# Nanobody variants against the ribonuclease E inhibitor RraB

The target is RraB from Bacillaceae, or possibly one domain of it: MFFKKRKFPRDEDGDVLHALDKYGCDFSVEQTVEFVIDVPNEISGIQVLEVLKTEGYRCELDHDEEEEMWTVYCFNDMMLTYEGIVEIQNKLRDLVHPLDGEIDGWGVGLEE

The starting binder is a 121-residue nanobody (VHH): EVQLVESGGRLVRTGGSLRLSCAASGDISRILLIGWFRQAPGKEREVVAEIAGGNGKTWHADFVKGRFTISRDNAKNTVYLQMNSLKPEDTAVYYCAAFLESTTGFFRLHWGQGTQVTVSS

Computed backbone of the complex, before any changes:
């Protein structure tokens, strides 16, 4: 589990994919990917939520009261490929940046 | 959230020693694995060493075996990289990173800001 031959580009997205591979993620099936979008306030969050929903994405707005942080989570069921992850993040970035949204990485929901 | 702050990078001479620290704070119970990575100018980022959050099992890349040791102080929530017999090719920005399960149940990788290590000949 600790060491496994690297199959992905050596950047931030490739590093996540490599960590998932070491953890035992099944790359032969679709996984639910959660893209994390930081927003500065509720108004920006609602605007991001509406734009992403209009584009057909499943998303939720969350408020961390302890940290006073607003986050939009955008979910996509997809095959985990480097190119697919980069493509989605680029699309999301173009949509959210004008609304003060910033992509803050992504994770995978591993079902059992 | 989890915060990772690296410290301890500095200029040292060839053959010298240095200890890097990665202080973890926030919701650290979710960390499954912490690793040290490095990236030299013009080179790809590479894993140096890893330590499991649960059982403390360690792993070191072949290029640092016998010279670097990863360790953990649970009371301080800090992971260390002891670097001995330093060589000019060890010059890089060193990052710690944590593989964790977020509060929403999603597995992701979280990075520190990096600390510069420079080894002079």
């Amino acid at each position: 589990m600790f060491f496994k031959k690297r199959k992905f580009p050596r950047d931030e997205d490739g590093d996540v994919l490599h960590a998932l591979d070491k953890y035992g993620c099944d790359f032969s099936v679709e996984q639910t990917v959660e893209f994390v979008i930081d927003v500065p306030n509720e108004i920006s969050g609602i605007q991001v939520l509406e734009v992403l929903k209009t584009e057909g994405y499943r998303c939720e707005l969350d408020h961390d009261e302890e940290e006073e942080m607003w986050t939009v989570y955008c979910f996509n069921d997809m095959m985990l490929t480097y190119e697919g992850i980069v493509e989605i993040q680029n699309k999301l970035r173009d949509l959210v940046h004008p609304l003060d949204g910033e992509i803050d990485g992504w994770g995978v929901g591993l079902e059992e | 959230e989890v915060q990772l702050v690296e410290s301890g990078g500095r200029l040292v001479r060839t053959g010298g020693s240095l200890r890097l620290s990665c202080a973890a704070s926030g919701d650290i119970s979710r960390i499954l694995l912490i690793g040290w990575f490095r990236q030299a100018p013009g080179k790809e980022r590479e894993v140096v060493a890893e330590i499991a959050g649960g059982n403390g099992k360690t792993w070191h890349a072949d290029f640092v075996k016998g010279r670097f040791t990863i360790s953990r102080d649970n009371a301080k929530n800090t992971v260390y990289l002891q670097m001995n017999s330093l060589k000019p090719e060890d010059t890089a920005v060193y990052y710690c990173a944590a593989f964790l399960e977020s509060t929403t149940g999603f597995f992701r990788l979280h990075w520190g800001q990096g600390t510069q290590v420079t080894v002079s000949s």

Numbering runs sequentially along each chain rather than by an antibody scheme. The site on the target includes a helical stretch (D15, V16, A19, L20, K22, Y23), a surface of strands (T32, E34, V36, Y73, F75, D104, W106 to G109) and the loop residues F2, R10 and L110. The nanobody meets the helix and strands mainly with its CDR3 loop, while CDR1, CDR2 and the framework add further contacts.

All structures and binding effects here are predictions, not measurements, and may be mistaken.

## Trial 1

What does F106→R in the binder's CDR3 do?

Predicted binding is much weaker, so F106 stays. The phenylalanine lies against target T32, E34, F75 and G107 to G109, whereas the arginine variant cannot be placed reliably. The target's glycines probably leave a flat patch that suits a ring, where a charged group is costly to bury even with E34 nearby.

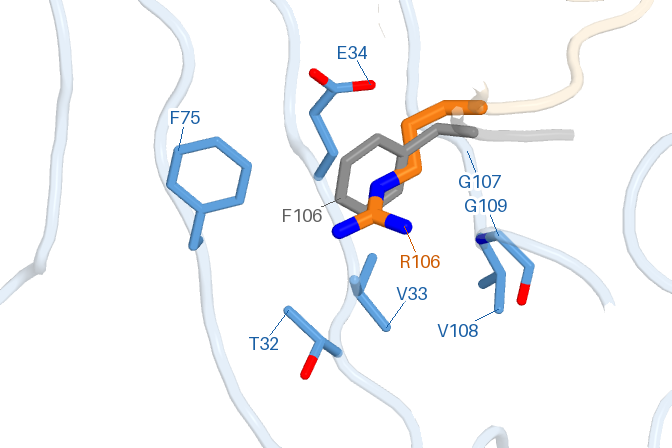
F106→R is shown with the old side chain in gray, the new one in orange and target residues, including T32, E34 and F75, in blue. Dashes in these pictures mark polar contacts in a single prediction; the description keeps to bonds found in a majority of the models.

## Trial 2

How does the binder fare with L33→T in CDR1?

It is a better predicted binder, and the swap is carried forward. Leucine rests against target F2, which the smaller threonine only grazes. A short, polar side chain may suit this spot or the shape of CDR1, but the contacts do not explain the gain.

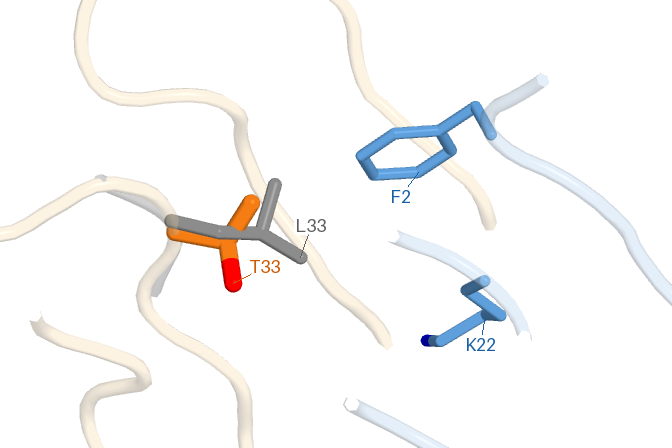
L33→T is shown with target F2 and K22.

## Trial 3

What follows from G105→T in CDR3?

The predicted effect is strongly negative, and G105 stays. Glycine only brushes target V108, G109 and L110, yet with threonine no dependable binding arrangement emerges. The loop may need glycine's small size, or backbone angles that other residues adopt poorly.

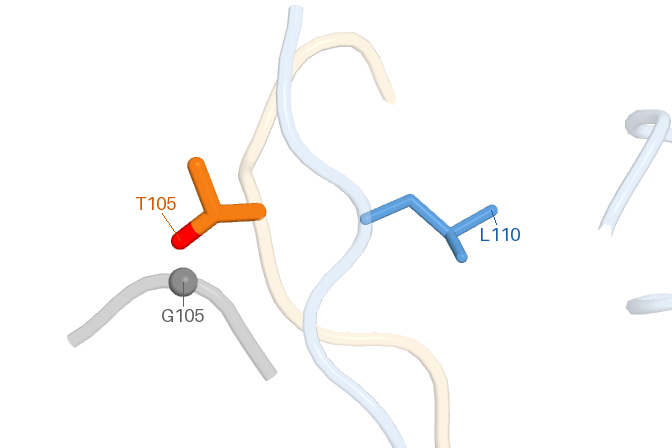
G105→T is shown beside target L110.

## Trial 4

How does L109→F in CDR3 compare with the best design so far?

Predicted binding is weaker, so leucine remains. Both side chains sit against D15 and V16 of the target helix, and the variant also gains a salt bridge from binder R108 to target D104. The contacts alone do not account for the loss, though a rigid ring may fit the helix less well.

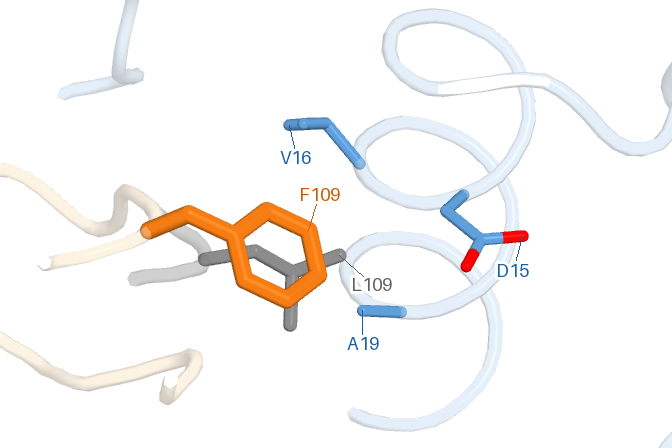
L109→F is shown with target D15, V16 and A19.

## Trial 5

What is the effect of L32→Y in CDR1?

Predicted binding is about the same, and the best design so far keeps L32. Either residue leans on target Y23. Leucine seems to supply enough nonpolar surface for this contact, leaving little for a ring and hydroxyl to add.

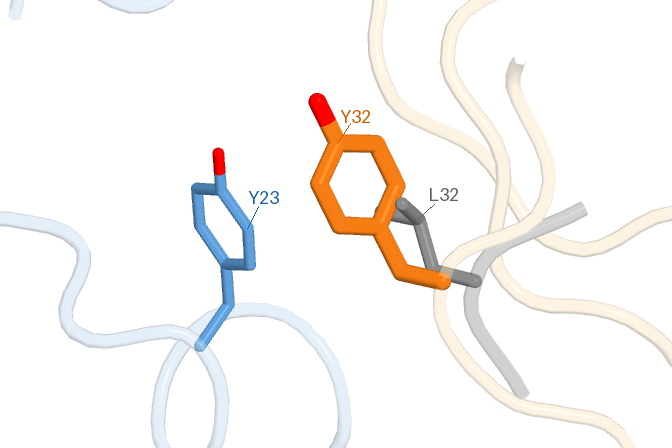
L32→Y is shown next to target Y23.

## Trial 6

What happens with F99→L in CDR3?

The variant is a poorer predicted binder and is set aside. Phenylalanine covers target A19, L20 and Y23, while leucine meets V16 and A19, and the nanobody shifts position. Binder E50 trades its salt bridge with target K22 for one with R10, and binder F37 and V47 pick up target E12 and R10, respectively. Packing is lost between binder E44 and target R10, and between binder F106 and target T32. The ring may therefore help set how the whole binder sits.

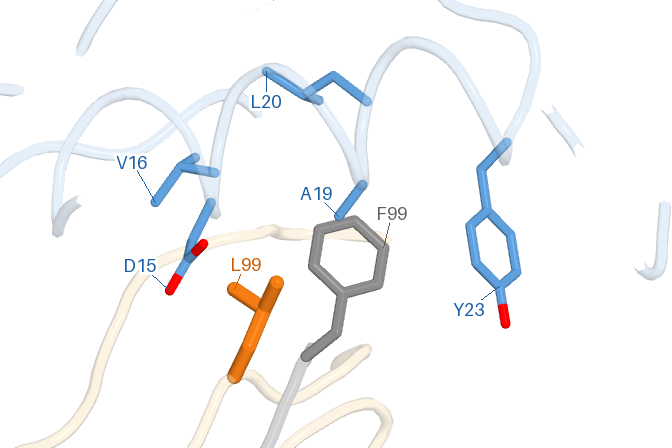
F99→L is shown with target V16, A19, L20 and Y23.

## Trial 7

How does the design respond to R108→Y in CDR3?

Predicted binding is stronger, making this the best design so far. Arginine forms a hydrogen bond to the backbone of target D104. Tyrosine instead hydrogen-bonds to target E34 and lies against V36, W106 and G107. It probably suits this mixed surface because its ring covers nonpolar atoms while it still offers a polar partner to the carboxylate.

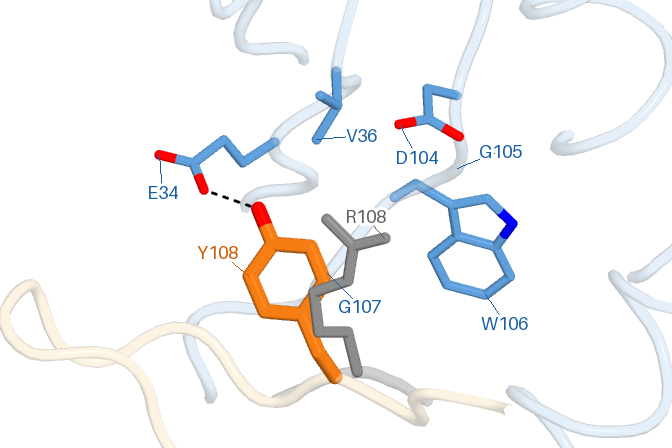
R108→Y is shown with target E34, V36, D104 and W106.

## Trial 8

What does G105→I in CDR3 do to the design?

It gives a far poorer predicted binder, so glycine is retained. Glycine's light touch on target V108 to L110 gives way to a complex that cannot be modelled with confidence. Isoleucine, like threonine, branches next to the backbone, and their shared result suggests a problem of bulk or backbone shape more than polarity.

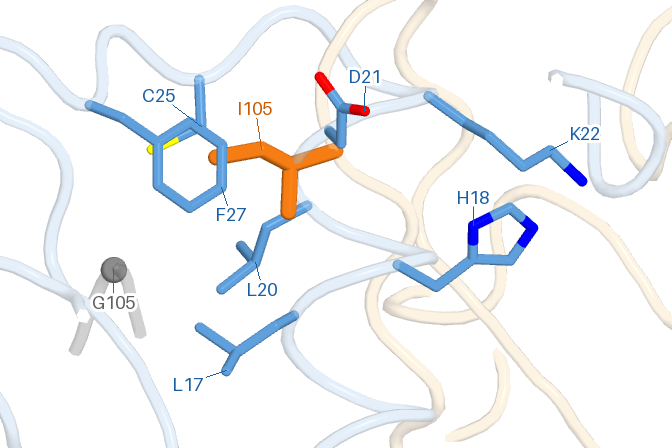
G105→I is overlaid on the earlier design's pose, with target residues including L20, D21 and K22.

## Trial 9

What comes of F106→T in CDR3?

The predicted effect is large and negative, and F106 remains. The ring spreads across the target strands from T32, E34 and F75 to G107, V108 and G109, but threonine leaves the binder's placement uncertain. Together with the arginine result, this suggests that the patch needs a broad nonpolar face, which neither replacement offers.

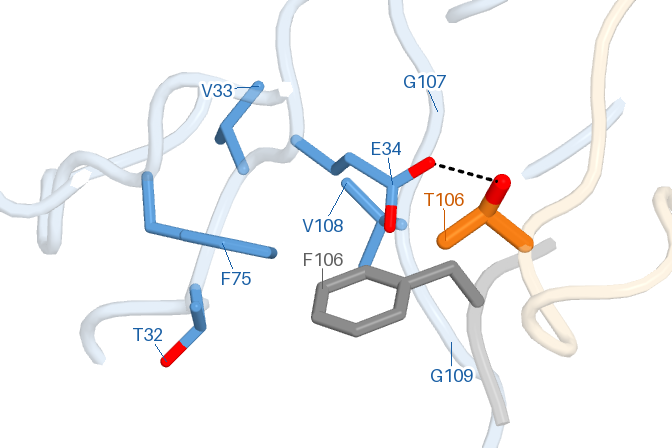
F106→T is shown with target T32, E34, F75 and G107 to G109.

## Trial 10

How does the binder fare with W59→V in CDR2?

Predicted binding is essentially unchanged, and the swap is not carried forward. In the best design so far, tryptophan rests on target F3, while valine makes no consistent contact. This interaction near the target's N terminus apparently contributes little, perhaps because the chain end is mobile.

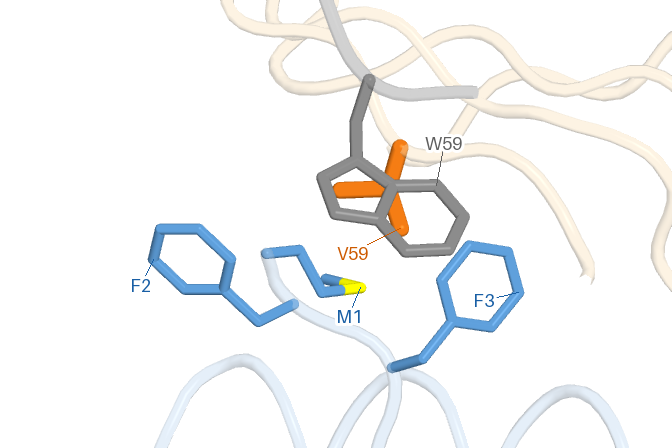
W59→V is shown with target M1, F2 and F3.

## Trial 11

What is the result of F107→E in CDR3?

Predicted binding is far weaker, and the swap is dropped. Phenylalanine contacts target Y23 and L110, and its backbone hydrogen-bonds to that of target V108. The glutamate variant has no well-defined bound position. Glutamate could in principle make the same backbone bond, so the likely difficulty is a charge among largely nonpolar neighbors.

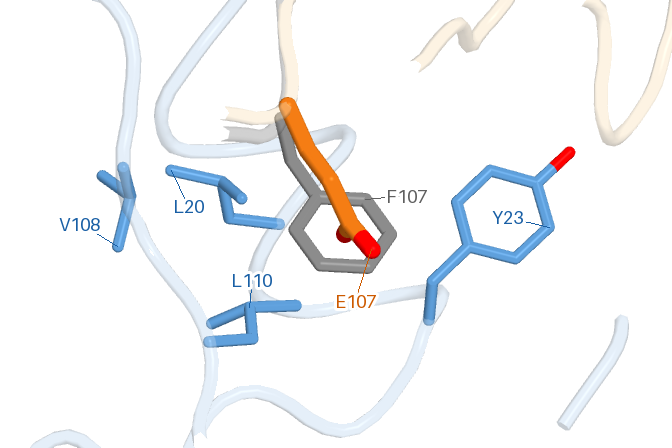
F107→E is shown with target L20, Y23, V108 and L110.

## Trial 12

What happens with F107→D in CDR3?

The variant is a much poorer predicted binder and is not kept. No trustworthy arrangement replaces phenylalanine's contacts with target Y23, V108 and L110. Aspartate carries the same charge as glutamate on a shorter arm, which supports the inference that shedding water from a carboxylate costs too much here.

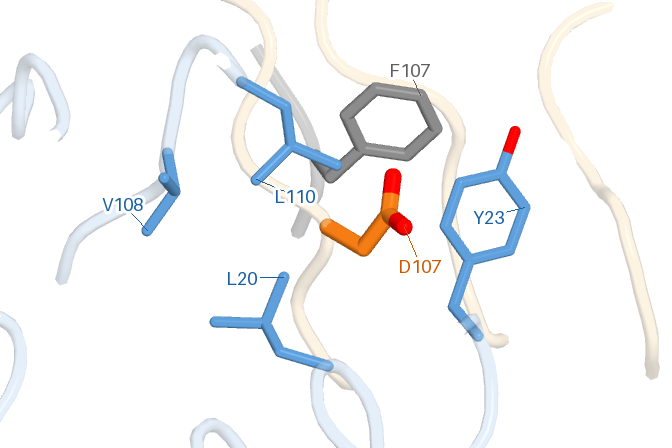
F107→D is overlaid on the earlier design's pose, with target L20, Y23, V108 and L110.

## Trial 13

How does L109→A in CDR3 affect the design?

The predicted effect is strongly negative, so L109 stays. Leucine at this stage touches target F2, D15 and V16, and with alanine the binder cannot be reliably positioned. A methyl group probably falls short of the helix. Since phenylalanine also does worse, the position seems to prefer an intermediate size.

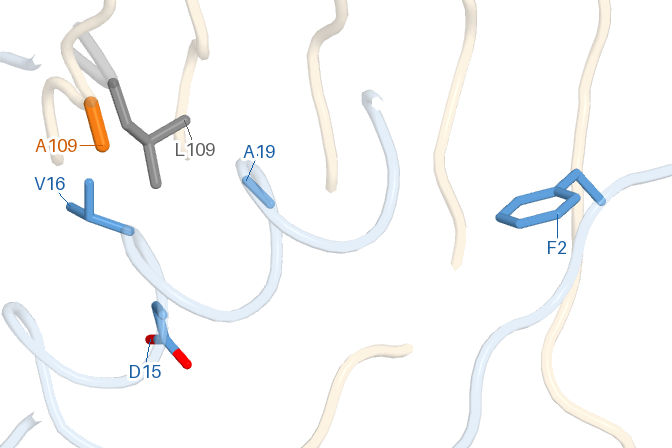
L109→A is shown with target F2, D15, V16 and A19.

## Trial 14

What follows from L100→Y in CDR3?

The predicted effect is positive, and Y100 joins T33 and Y108 in the best design so far. Neither leucine nor tyrosine makes lasting contact with the target, so the interface offers no direct explanation. Tyrosine might help support the shape of CDR3, but that is conjecture.

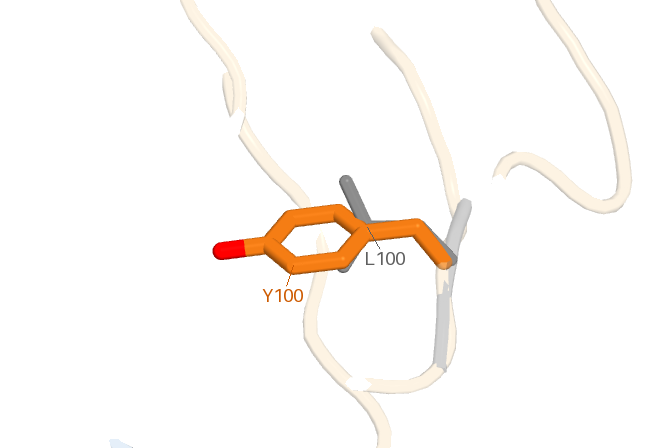
L100→Y is shown with no target residue near enough to be drawn.

## Trial 15

How does Y108→S in CDR3 compare with the best design so far?

It is a poorer predicted binder, and tyrosine is retained. Serine only skims target W106 and G107, giving up tyrosine's hydrogen bond to E34 and its packing against V36. Both residues carry a hydroxyl, but serine is probably too short to put it in the same place.

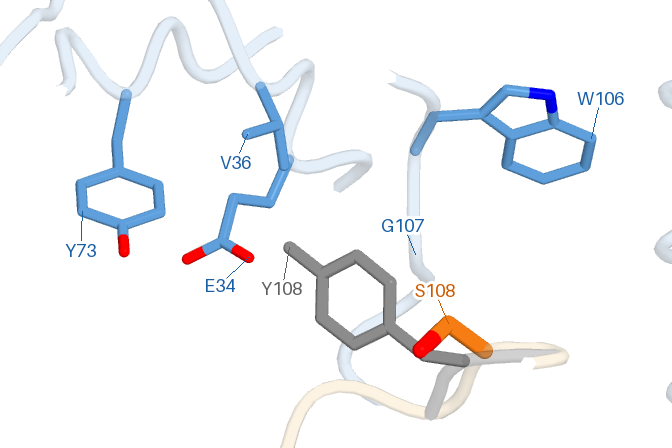
Y108→S is shown with target E34, V36, Y73, W106 and G107.

## Trial 16

What does Y108→T in CDR3 do?

Predicted binding is weaker, so Y108 stays. Threonine hydrogen-bonds to the backbone of target W106, and binder T104 takes up a hydrogen bond to target E34. Tyrosine's packing against target V36, W106 and G107 is lost, however. The new polar contacts apparently cannot make up for the surface that the ring covers.

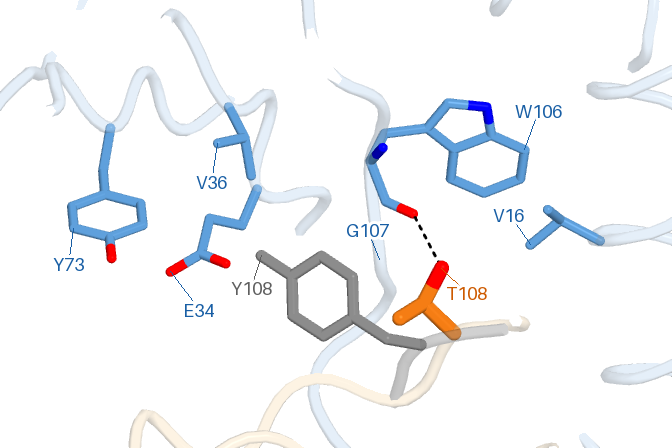
Y108→T is shown with target E34, V36, W106 and G107.

## Trial 17

What is the effect of F99→M in CDR3?

Predicted binding is much weaker, and F99 remains. Methionine meets the same target residues as phenylalanine, A19, L20 and Y23, so the contacts do not explain the drop. With leucine also doing worse, a reasonable inference is that a flat, rigid ring matters here beyond simply being nonpolar.

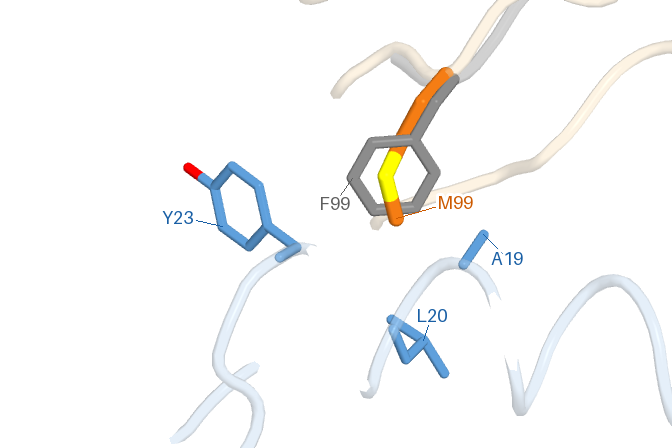
F99→M is shown with target A19, L20 and Y23.

## Trial 18

How does the design respond to F107→I in CDR3?

It becomes a better predicted binder, and the swap is carried forward. Isoleucine keeps the backbone hydrogen bond with target V108 and the packing against L110, but no longer rests on Y23. Unlike glutamate and aspartate, it keeps the position nonpolar. Its branching also favors an extended backbone, which may help it pair with the target strand.

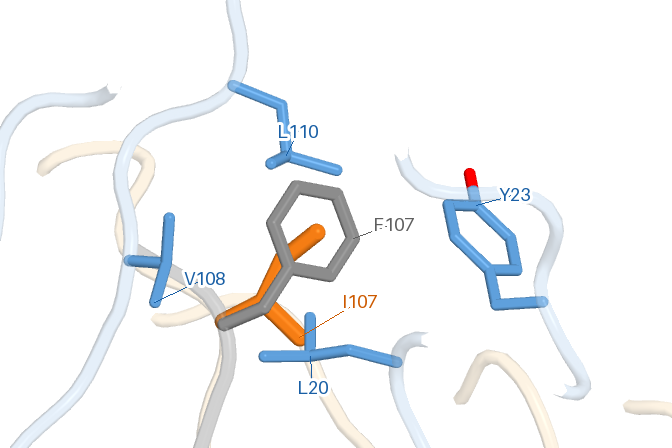
F107→I is shown with target L20, Y23, V108 and L110.

## Trial 19

What comes of G105→Y in CDR3?

Predicted binding is far weaker, and glycine stays. Glycine makes only glancing contact with target V108 and G109, while the tyrosine variant finds no convincing placement. Tyrosine does not branch next to the backbone as threonine and isoleucine do, so the need seems to be for glycine's own compactness or flexibility.

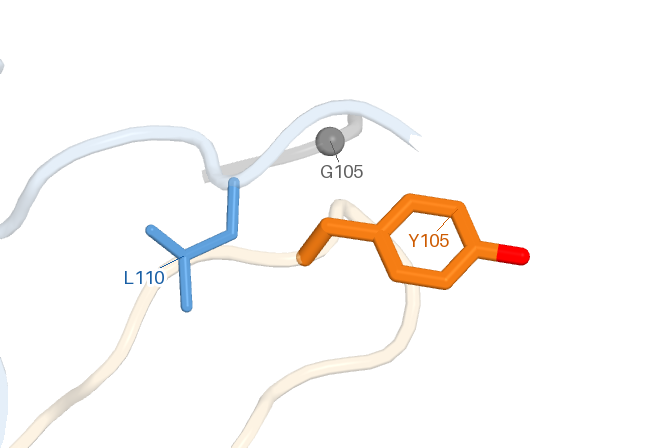
G105→Y is shown beside target L110.

## The best design overall

The design from trial 18 carries L33→T/L100→Y/F107→I/R108→Y and is a far better predicted binder than the start. Its interface is modelled with confidence, although binder E1 lies close to the like charge of target D104.

Its sequence is: EVQLVESGGRLVRTGGSLRLSCAASGDISRILTIGWFRQAPGKEREVVAEIAGGNGKTWHADFVKGRFTISRDNAKNTVYLQMNSLKPEDTAVYYCAAFYESTTGFIYLHWGQGTQVTVSS

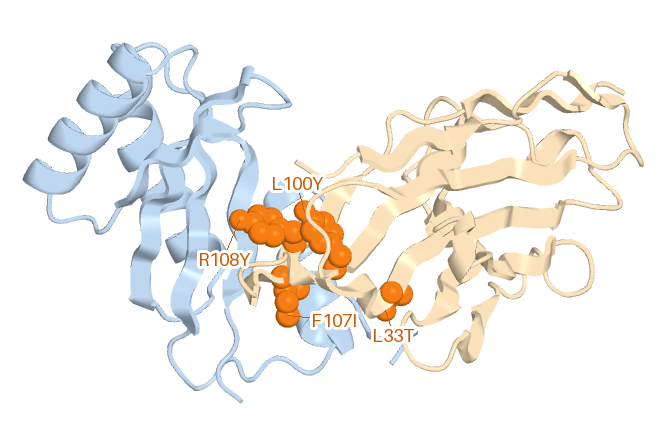
The final complex is shown with the target in pale blue, the binder in pale orange and the side chains of L33→T/L100→Y/F107→I/R108→Y as orange spheres.

## What this target wants from a binder

The predictions favor an interface carried by CDR3, spanning the target's helix and strands. Against the helix, they favor phenylalanine at binder position 99, covering target A19, L20 and Y23, and a medium-sized leucine at 109, against target D15 and V16.

Along the strands, they favor phenylalanine at binder position 106, on the patch around target F75 and G107 to G109. Position 107 does best with a nonpolar residue, isoleucine ahead of phenylalanine, whose backbone pairs with target V108. At 108 they favor tyrosine, which combines packing on target V36 and W106 with a hydrogen bond to E34.

Some preferences involve little or no direct contact: glycine at binder position 105, tyrosine at 100 and threonine at 33. Binder positions 32 and 59 appear more tolerant, though each is tested with only one swap.

The predictions argue against replacing the binder's G105 with a larger residue, putting arginine or threonine at 106, or placing an acid at 107. They also disfavor small polar residues at 108, alanine or phenylalanine at 109, and leucine or methionine in place of the ring at 99.